# Design review: a minibinder for a Phormidium pentapeptide repeat protein

The starting design was an 82-residue binder with two helices, set against the loops of a pentapeptide repeat-containing protein from Phormidium sp. FACHB-1136. All structures and binding outcomes here were computed, not measured.

Starting design: DEEREEKIQEIKLNFMEKVEKLYFKFWKEVEEILKEHEEENPGGSSEEAEKELLKKLDKVSEEYDKELEKLEKEFKEEMAKQ

Target: MADETQLARLKAGVDDWNAWREANSEMAIDLERTNLSGANLRRANLSGANLRSTDLSGTNLSGANLCRANLLATFLSAANLSKADLSFTDLRCANLLGADLHKADLSGANLCRADLRDADLRFTDLCDADLRFTDLRDADLSDSNLDDSNLLGANLEGAIR

The predicted pose of the binder on its target:
């Protein structure tokens, strides 16, 4: 389960969190099933973190490093993930309804069964992303890179390409 | 209040757990369908084989959608009680 000391440290401030992460780069981060809704996590270093089933709805994660994070079954609705590094993340069945992902790096991410309805995906890198059975209805994919992505079963009704 | 917020979080966590379980059930079925298709069509598949694959995947996907809708309805009802 979640490491409550790590959760308290993150909530106390991103600058100190990032300094701590840099000093403790090999430490496993376990924040699964926690409530971080509405938090300001701008530019937070959450690379490799276990955020499975975490409530991140409405968070500010702009510019955050989430590379290789586990975001399985997370609430990310209305989150600001603009310019975030989400490369190689596990986002399976995550709720990204209305999320702002413009200019995010989603290369190699697993988005199978994610809910991306109404998401802003302008200028995203989705190269090699697994988008199978993803709900992309009404998403804005303008200027996104979908090279080598897998869209089997994805719902693109109303999406802007 | 604090008690209400704890109940809301419990409802959200229960919902996310159920969605995750539903996803793994769905994915197991999809993996079985894809494995069978690959075994039946080594080196590539005909147009007819691809149509049959998509039909099987559509059926499993529709079942998932129905179950997810039930979970979402239950979730909304639980949240409305708070």
């Amino acid at each position: 389960m979640a490491d409550e000391t790590q959760l308290a440290r993150l909530k106390a401030g991103v600058d100190d969190w990032n300094a701590w992460r840099e000093a403790n780069s090999e430490m496993a981060i376990d924040l699964e099933r926690t409530n971080l809704s509405g938090a300001n996590l701008r530019r937070a270093n959450l690379s490799g973190a276990n955020l499975r089933s975490t409530d991140l709805s409405g968070t500010n994660l702009s510019g955050a490093n989430l590379c290789r994070a586990n975001l399985l079954a997370t609430f990310l609705s209305a989150a600001n993930l603009s310019k975030a590094d989400l490369s190689f993340t596990d986002l399976r069945c995550a709720n990204l309804l209305g999320a702002d992902l413009h200019k995010a790096d989603l290369s190699g991410a697993n988005l199978c069964r994610a809910d991306l309805r109404d998401a802003d995906l302008r200028f995203t890198d989705l190269c090699d992303a697994d988008l199978r059975f993803t709900d992309l209805r009404d998403a804005d994919l303008s200027d996104s890179n979908l090279d080598d992505s897998n869209l089997l079963g994805a719902n693109l009704e109303g999406a802007i390409r | 209040d604090e008690e209400r917020e704890e109940k809301i979080q419990e409802i959200k966590l229960n919902f996310m757990e159920k969605v995750e379980k539903l996803y793994f059930k769905f994915w197991k079925e999809v993996e079985e369908i894809l494995k069978e298709h690959e075994e039946e069509n080594p080196g590539g598949s005909s147009e007819e084989a691809e149509k049959e694959l998509l039909k099987k995947l559509d059926k499993v996907s529709e079942e998932y959608d129905k179950e997810l809708e039930k979970l979402e309805k239950e979730f909304k009802e639980e949240m409305a009680k708070q």

The binder's first helix made most of the contacts. Its Lys12 and Glu20 formed salt bridges with target Asp55 and Arg52, while Phe15 and Met16 lay against target Phe75. Farther along, Tyr23, Phe26 and Trp27 covered a patch of target arginines, cysteines and Phe133. From the second helix, Ser61, Tyr64 and Asp65 converged on target Arg113.

## 1. Candidate L13F, E17D

Binding-wise, the L13F, E17D variant was predicted to be improved. In the first helix, Leu13 had touched target Arg33, and the larger Phe13 also reached Thr34. Glu17 had only grazed Arg33, whereas the shorter Asp17 formed a salt bridge with it. Binder Gln9 gained a hydrogen bond to target Asp55, and binder Met16 shifted its contacts. Either edit could have helped, and both were carried forward.

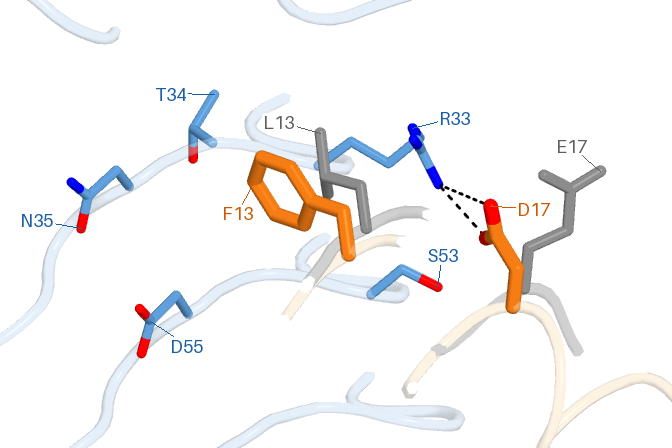
L13F and E17D near target Arg33 and Thr34, with old side chains gray, new ones orange and target residues blue. These views use one predicted model apiece and draw its polar contacts as dashes; the discussion ignores those that don't recur across predictions.

## 2. Candidate Q9N, E20M, Y23F, F24L

All told, the Q9N, E20M, Y23F, F24L variant was expected to bind more weakly than the best design so far. Neutral Met20 gave up the salt bridge to target Arg52 and a hydrogen bond to Ser53. The shorter Asn9 no longer reached target Asp55, and Leu24 lost target Leu72. Phe23 kept the tyrosine's contacts, so the other edits seemed likelier causes. None was kept.

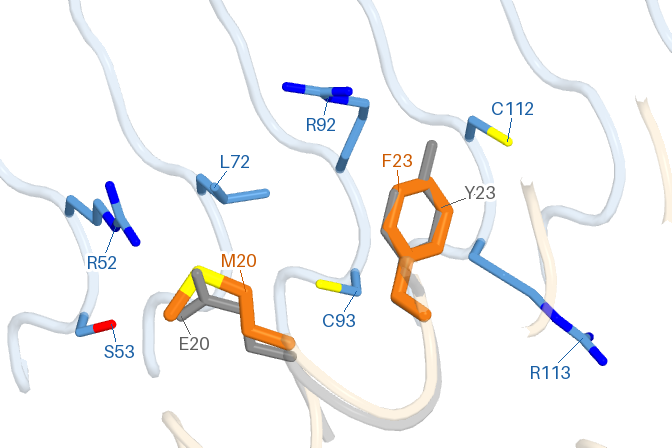
Y23F and E20M with target Arg52, Leu72, Arg92 and Arg113.

## 3. Candidate L53Y, E78K

Introducing L53Y and E78K left predicted binding about steady. Neither original residue, both in the second helix, had a lasting contact with the target. Tyr53 just brushed target Leu152 and Lys78 engaged nothing, which probably explained the small effect. The best design so far stood.

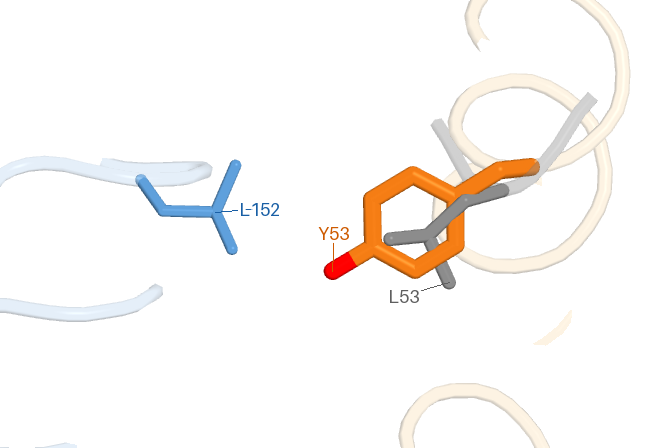
L53Y with target Leu152.

## 4. Candidate K12M, F26H

When K12M and F26H were introduced into the best design so far, modelled binding was greatly weakened. Met12 still touched target Phe75 but had no charge to pair with Asp55. The smaller, more polar His26 kept target Arg113 and lost Phe133. Binder Gln9, Phe15 and Met16 also shed contacts. Both ends of the interface had suffered, so neither edit could be singled out, and both were dropped.

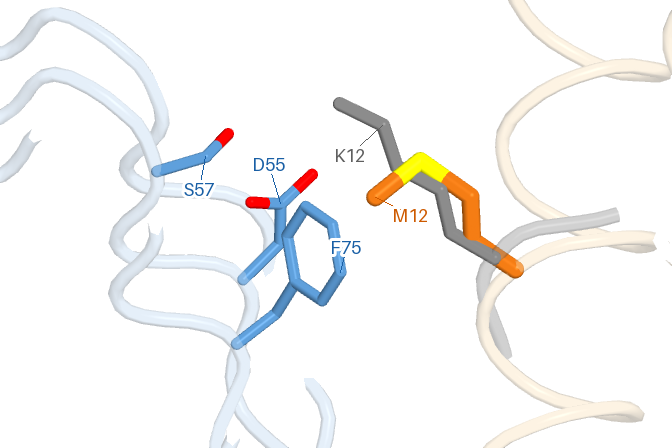
K12M with target Asp55, Ser57 and Phe75.

## 5. Candidate Q9E, F13M, M16K, Y64F

Given Q9E, F13M, M16K and Y64F, predicted binding dropped sharply. The variant could not be placed reliably on the target, leaving only the old contacts as evidence. Lys16 put a charge where methionine had nestled against target Ser53, Thr54, Asp55 and Phe75, and Glu9 may have repelled Asp55. The other edits removed the ring beside target Arg33 and the hydroxyl of the tyrosine beside Arg113. All were discarded.

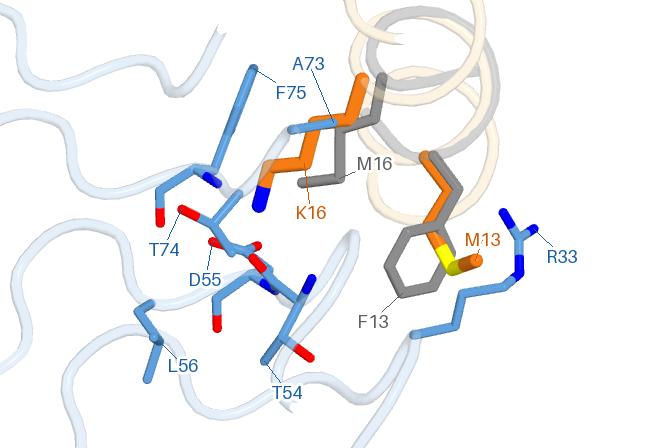
M16K and F13M, laid onto the earlier design's pose, with target Arg33, Asp55 and Phe75.

## 6. Candidate W27M, L34E, K76A, E78K

With W27M, L34E, K76A and E78K, predicted affinity increased. Trp27 had rested against target Cys112, Arg132 and Phe133, while Met27 only skimmed Cys112 and Arg132. Glu34, also in the first helix, came lightly against Arg132, where a negative charge might suit better than leucine. Binder positions 76 and 78 stayed clear of the target. The contacts did not really explain the gain, and the edits were carried forward together.

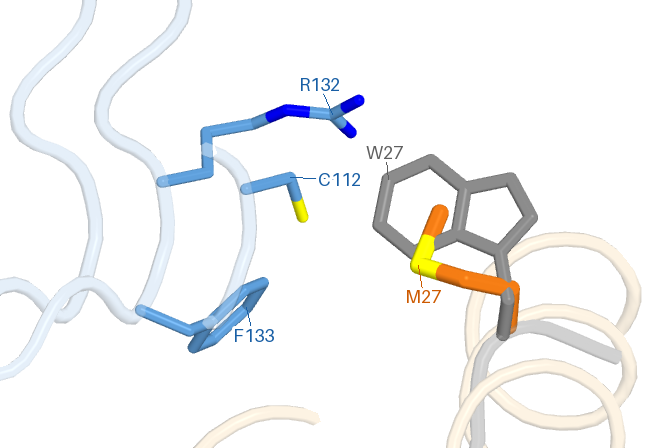
W27M with target Cys112, Arg132 and Phe133.

## 7. Candidate E20P, E34Q, L54Y, Y64E

The E20P, E34Q, L54Y, Y64E variant was predicted to be severely impaired. Pro20 lost the salt bridge to target Arg52, and a mid-helix proline may also have distorted the backbone. Binder Phe24 lost target Leu72, and binder Ser61 loosened its hold on Arg113 and Phe133. Glu64 gained a salt bridge to target Arg113, Tyr54 settled against target Leu152 and Gln34 remained peripheral. The gains did not appear to compensate, and nothing was kept.

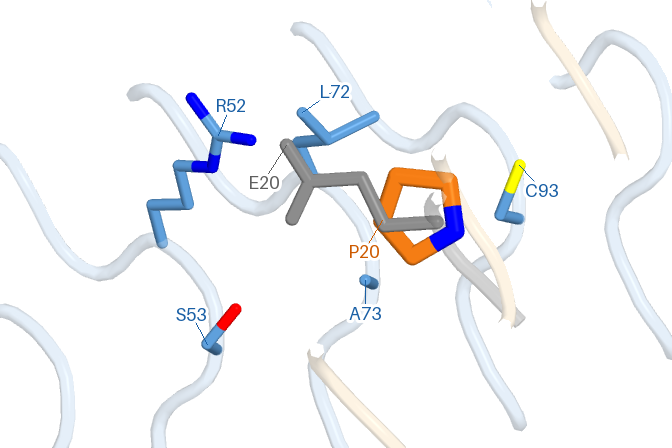
E20P with target Arg52, Leu72 and Ala73.

## 8. Candidate K28R, S45A

Overall, the K28R, S45A variant was expected to bind much like the best design so far. The first edit preserved a positive charge in the first helix, and the second removed a hydroxyl from the binder's loop. Neither position engaged the target before or after, and neither edit was adopted.

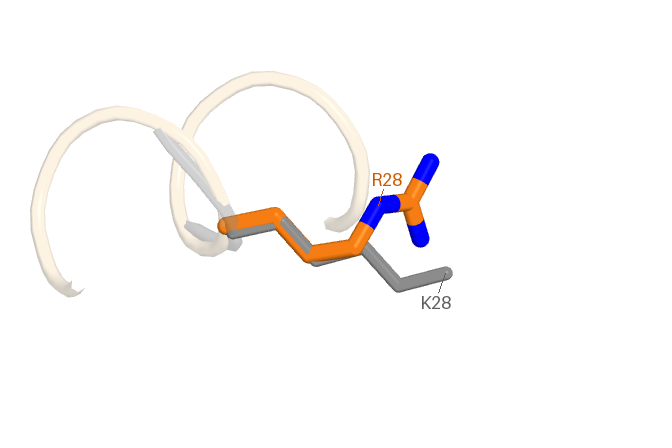
K28R, with no target residue near enough to be drawn.

## 9. Candidate F13M, F15L, E34D, L57F

Introducing F13M, F15L, E34D and L57F gave much looser predicted binding. Met13 kept target Arg33 but lost Thr34, and Leu15 still met target Phe75, though without a ring. Asp34 fell short of target Arg132, while Phe57 made firmer contact with target Leu152. These modest changes did not fully explain so large a loss, although the missing aromatic surface may have contributed. The candidate was set aside.

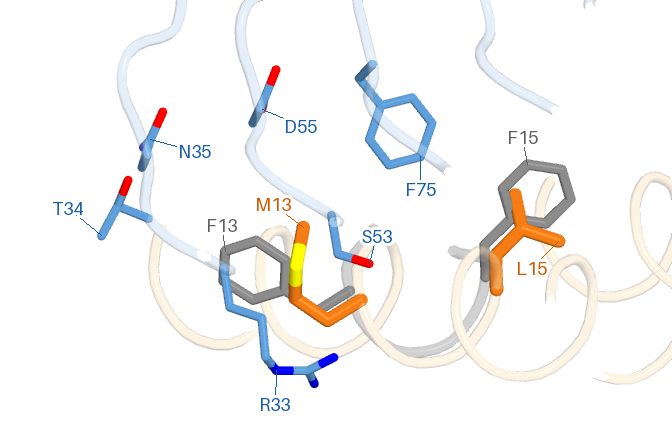
F13M and F15L with target Arg33, Thr34 and Phe75.

## 10. Candidate K12I, V19T, F24L, L54Q

When K12I, V19T, F24L and L54Q were introduced, modelled binding was far weaker. Ile12, like Met12 earlier, kept target Phe75 but forfeited the Asp55 salt bridge, again suggesting that the charge mattered. The more polar Thr19 lost target Cys93, and the smaller Leu24 again lost target Leu72. Gln54 grazed target Leu152 as leucine had. None was carried forward.

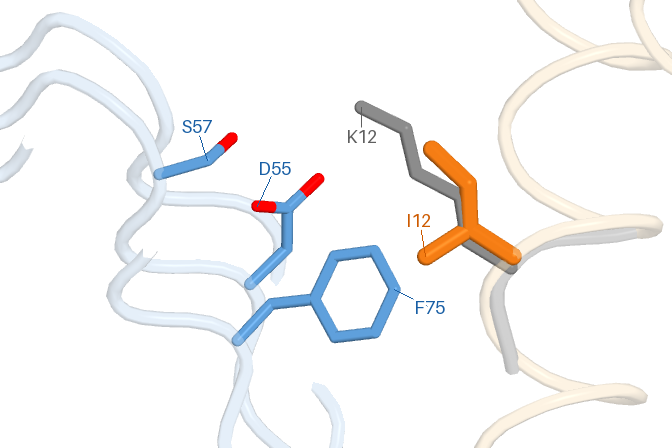
K12I with target Asp55, Ser57 and Phe75.

## 11. Candidate N14D, D17E, M27W, V60A

Given N14D, D17E, M27W and V60A, predicted binding stayed roughly level. Glu17 gave up the salt bridge to target Arg33, while Trp27 restored fuller contact with target Cys112, Arg132 and Phe133. Binder positions 14 and 60 made no lasting target contact. The two reversions may have cancelled, or each may have mattered little. The best design so far was retained.

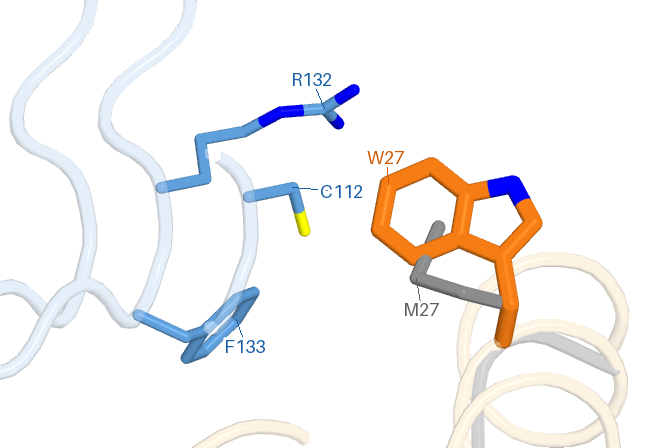
M27W with target Cys112, Arg132 and Phe133.

## 12. Candidate F15W, V19W, Y23M, F26D

With F15W, V19W, Y23M and F26D, expected affinity decreased steeply. Trp15 stayed on target Phe75, and Trp19 spread beyond target Cys93 to Ala94, Asn95 and Asp115, but Met23 lost target Cys112. Asp26 traded contact with target Phe133 for a salt bridge to Arg113, while binder Asp65 lost its own bridge to that arginine and Ser61 lost a hydrogen bond. The new charge may have displaced existing partners. The edits were dropped.

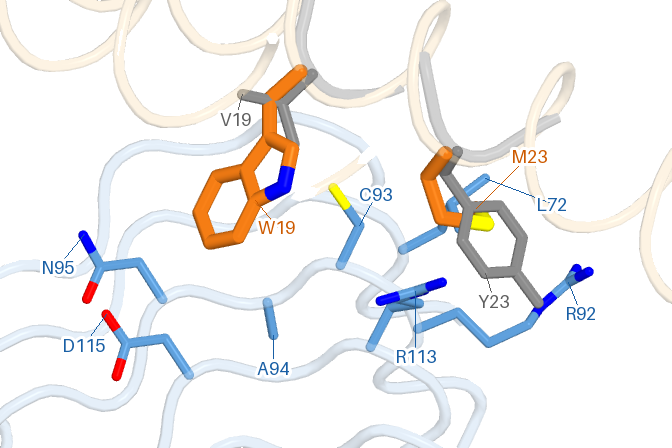
Y23M and V19W with target Arg92, Cys93, Arg113 and Asp115.

## 13. Candidate E20F, Y23E, S61M, Y64Q

The E20F, Y23E, S61M, Y64Q variant was predicted to be badly impaired, and no dependable binding arrangement emerged. Phe20 could not form a salt bridge with target Arg52, and Glu23 removed the ring that had spanned target Arg92, Cys93, Cys112 and Arg113. Met61 and Gln64 took away a hydroxyl and a ring beside Arg113. The combined loss probably undid the fit, and nothing was kept.

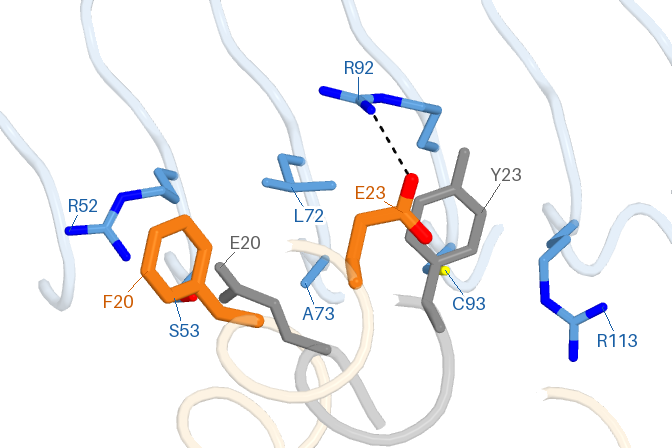
Y23E and E20F with target Arg52, Arg92, Cys93 and Arg113.

## 14. Candidate Q9P, F13P, E20K, F26V

All told, the Q9P, F13P, E20K, F26V variant was expected to bind far more weakly. Its position on the target was too uncertain to read contacts from. Prolines at 9 and 13 probably disrupted the first helix, Lys20 would have faced the like charge of target Arg52, and Val26 removed the ring beside target Arg113 and Phe133. The candidate was discarded.

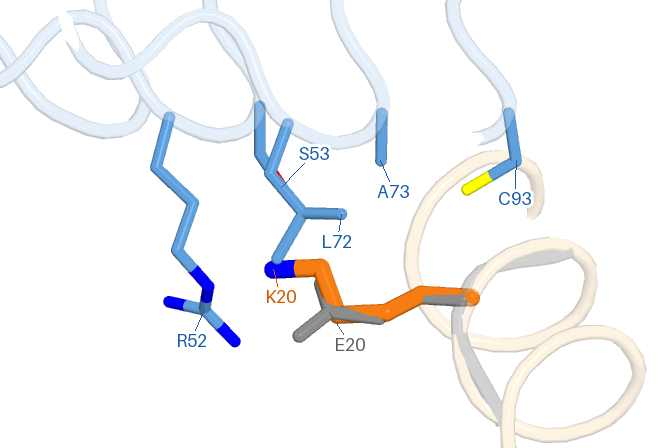
E20K, laid onto the earlier design's pose, with target Arg52, Ser53 and Leu72.

## 15. Candidate F13W, D17L, V19K, D65E

Introducing F13W, D17L, V19K and D65E loosened predicted binding greatly. Trp13 kept target Arg33 and Thr34, and Glu65 kept the salt bridge to target Arg113, but Leu17 lost Arg33 entirely. Lys19 still touched target Cys93, bringing a positive charge to an arginine-rich surface. That charge and the lost salt bridge were plausible causes, though neither was isolated. None of the edits was kept.

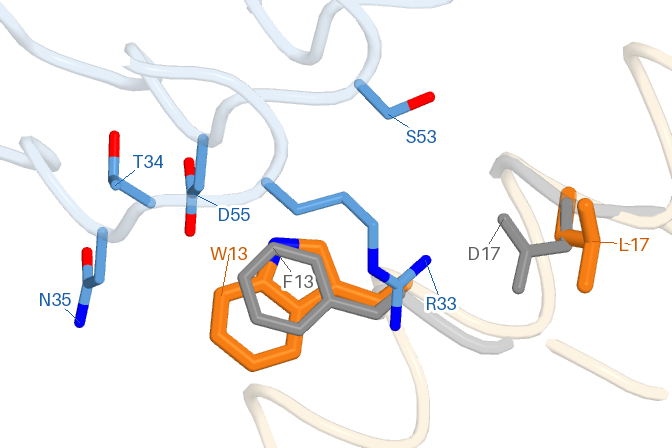
F13W and D17L with target Arg33, Thr34 and Asp55.

## The final design and what the predictions favored

Candidate 6 was the best overall, carrying L13F, E17D, W27M, L34E, K76A and E78K. It was predicted to bind better than the start, with a confidently modelled interface.

Final design: DEEREEKIQEIKFNFMDKVEKLYFKFMKEVEEIEKEHEEENPGGSSEEAEKELLKKLDKVSEEYDKELEKLEKEFAEKMAKQ

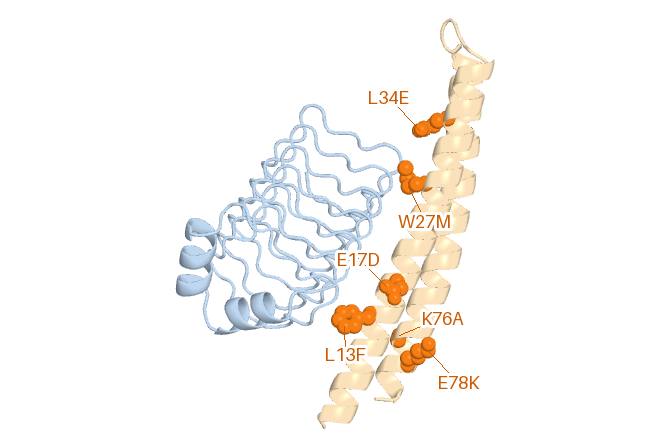
The final complex, with the target pale blue, the binder pale orange and side chains changed from the start as orange spheres.

Because edits came in groups, individual preferences remained inferences. The predictions favored complementary charges along the first helix: Lys12 for target Asp55, Glu20 for Arg52 and, less certainly, Asp17 for Arg33. Every candidate that replaced Lys12 or Glu20 fared worse. Binder Gln9 supplied hydrogen bonds to target Asn35 and Asp55.

Among these polar contacts, the predictions favored aromatic rings at binder positions 13, 15, 23, 24 and 26, with nonpolar Met16 and Val19 against target Phe75 and Cys93. On the second helix, they favored keeping Ser61, Tyr64 and Asp65 around target Arg113. Position 27 accommodated methionine or tryptophan, and positions away from the target seemed tolerant.

They disfavored prolines in the first helix, lysine at binder positions 16, 19 or 20, and swapping interface rings for acids, even when a new salt bridge formed.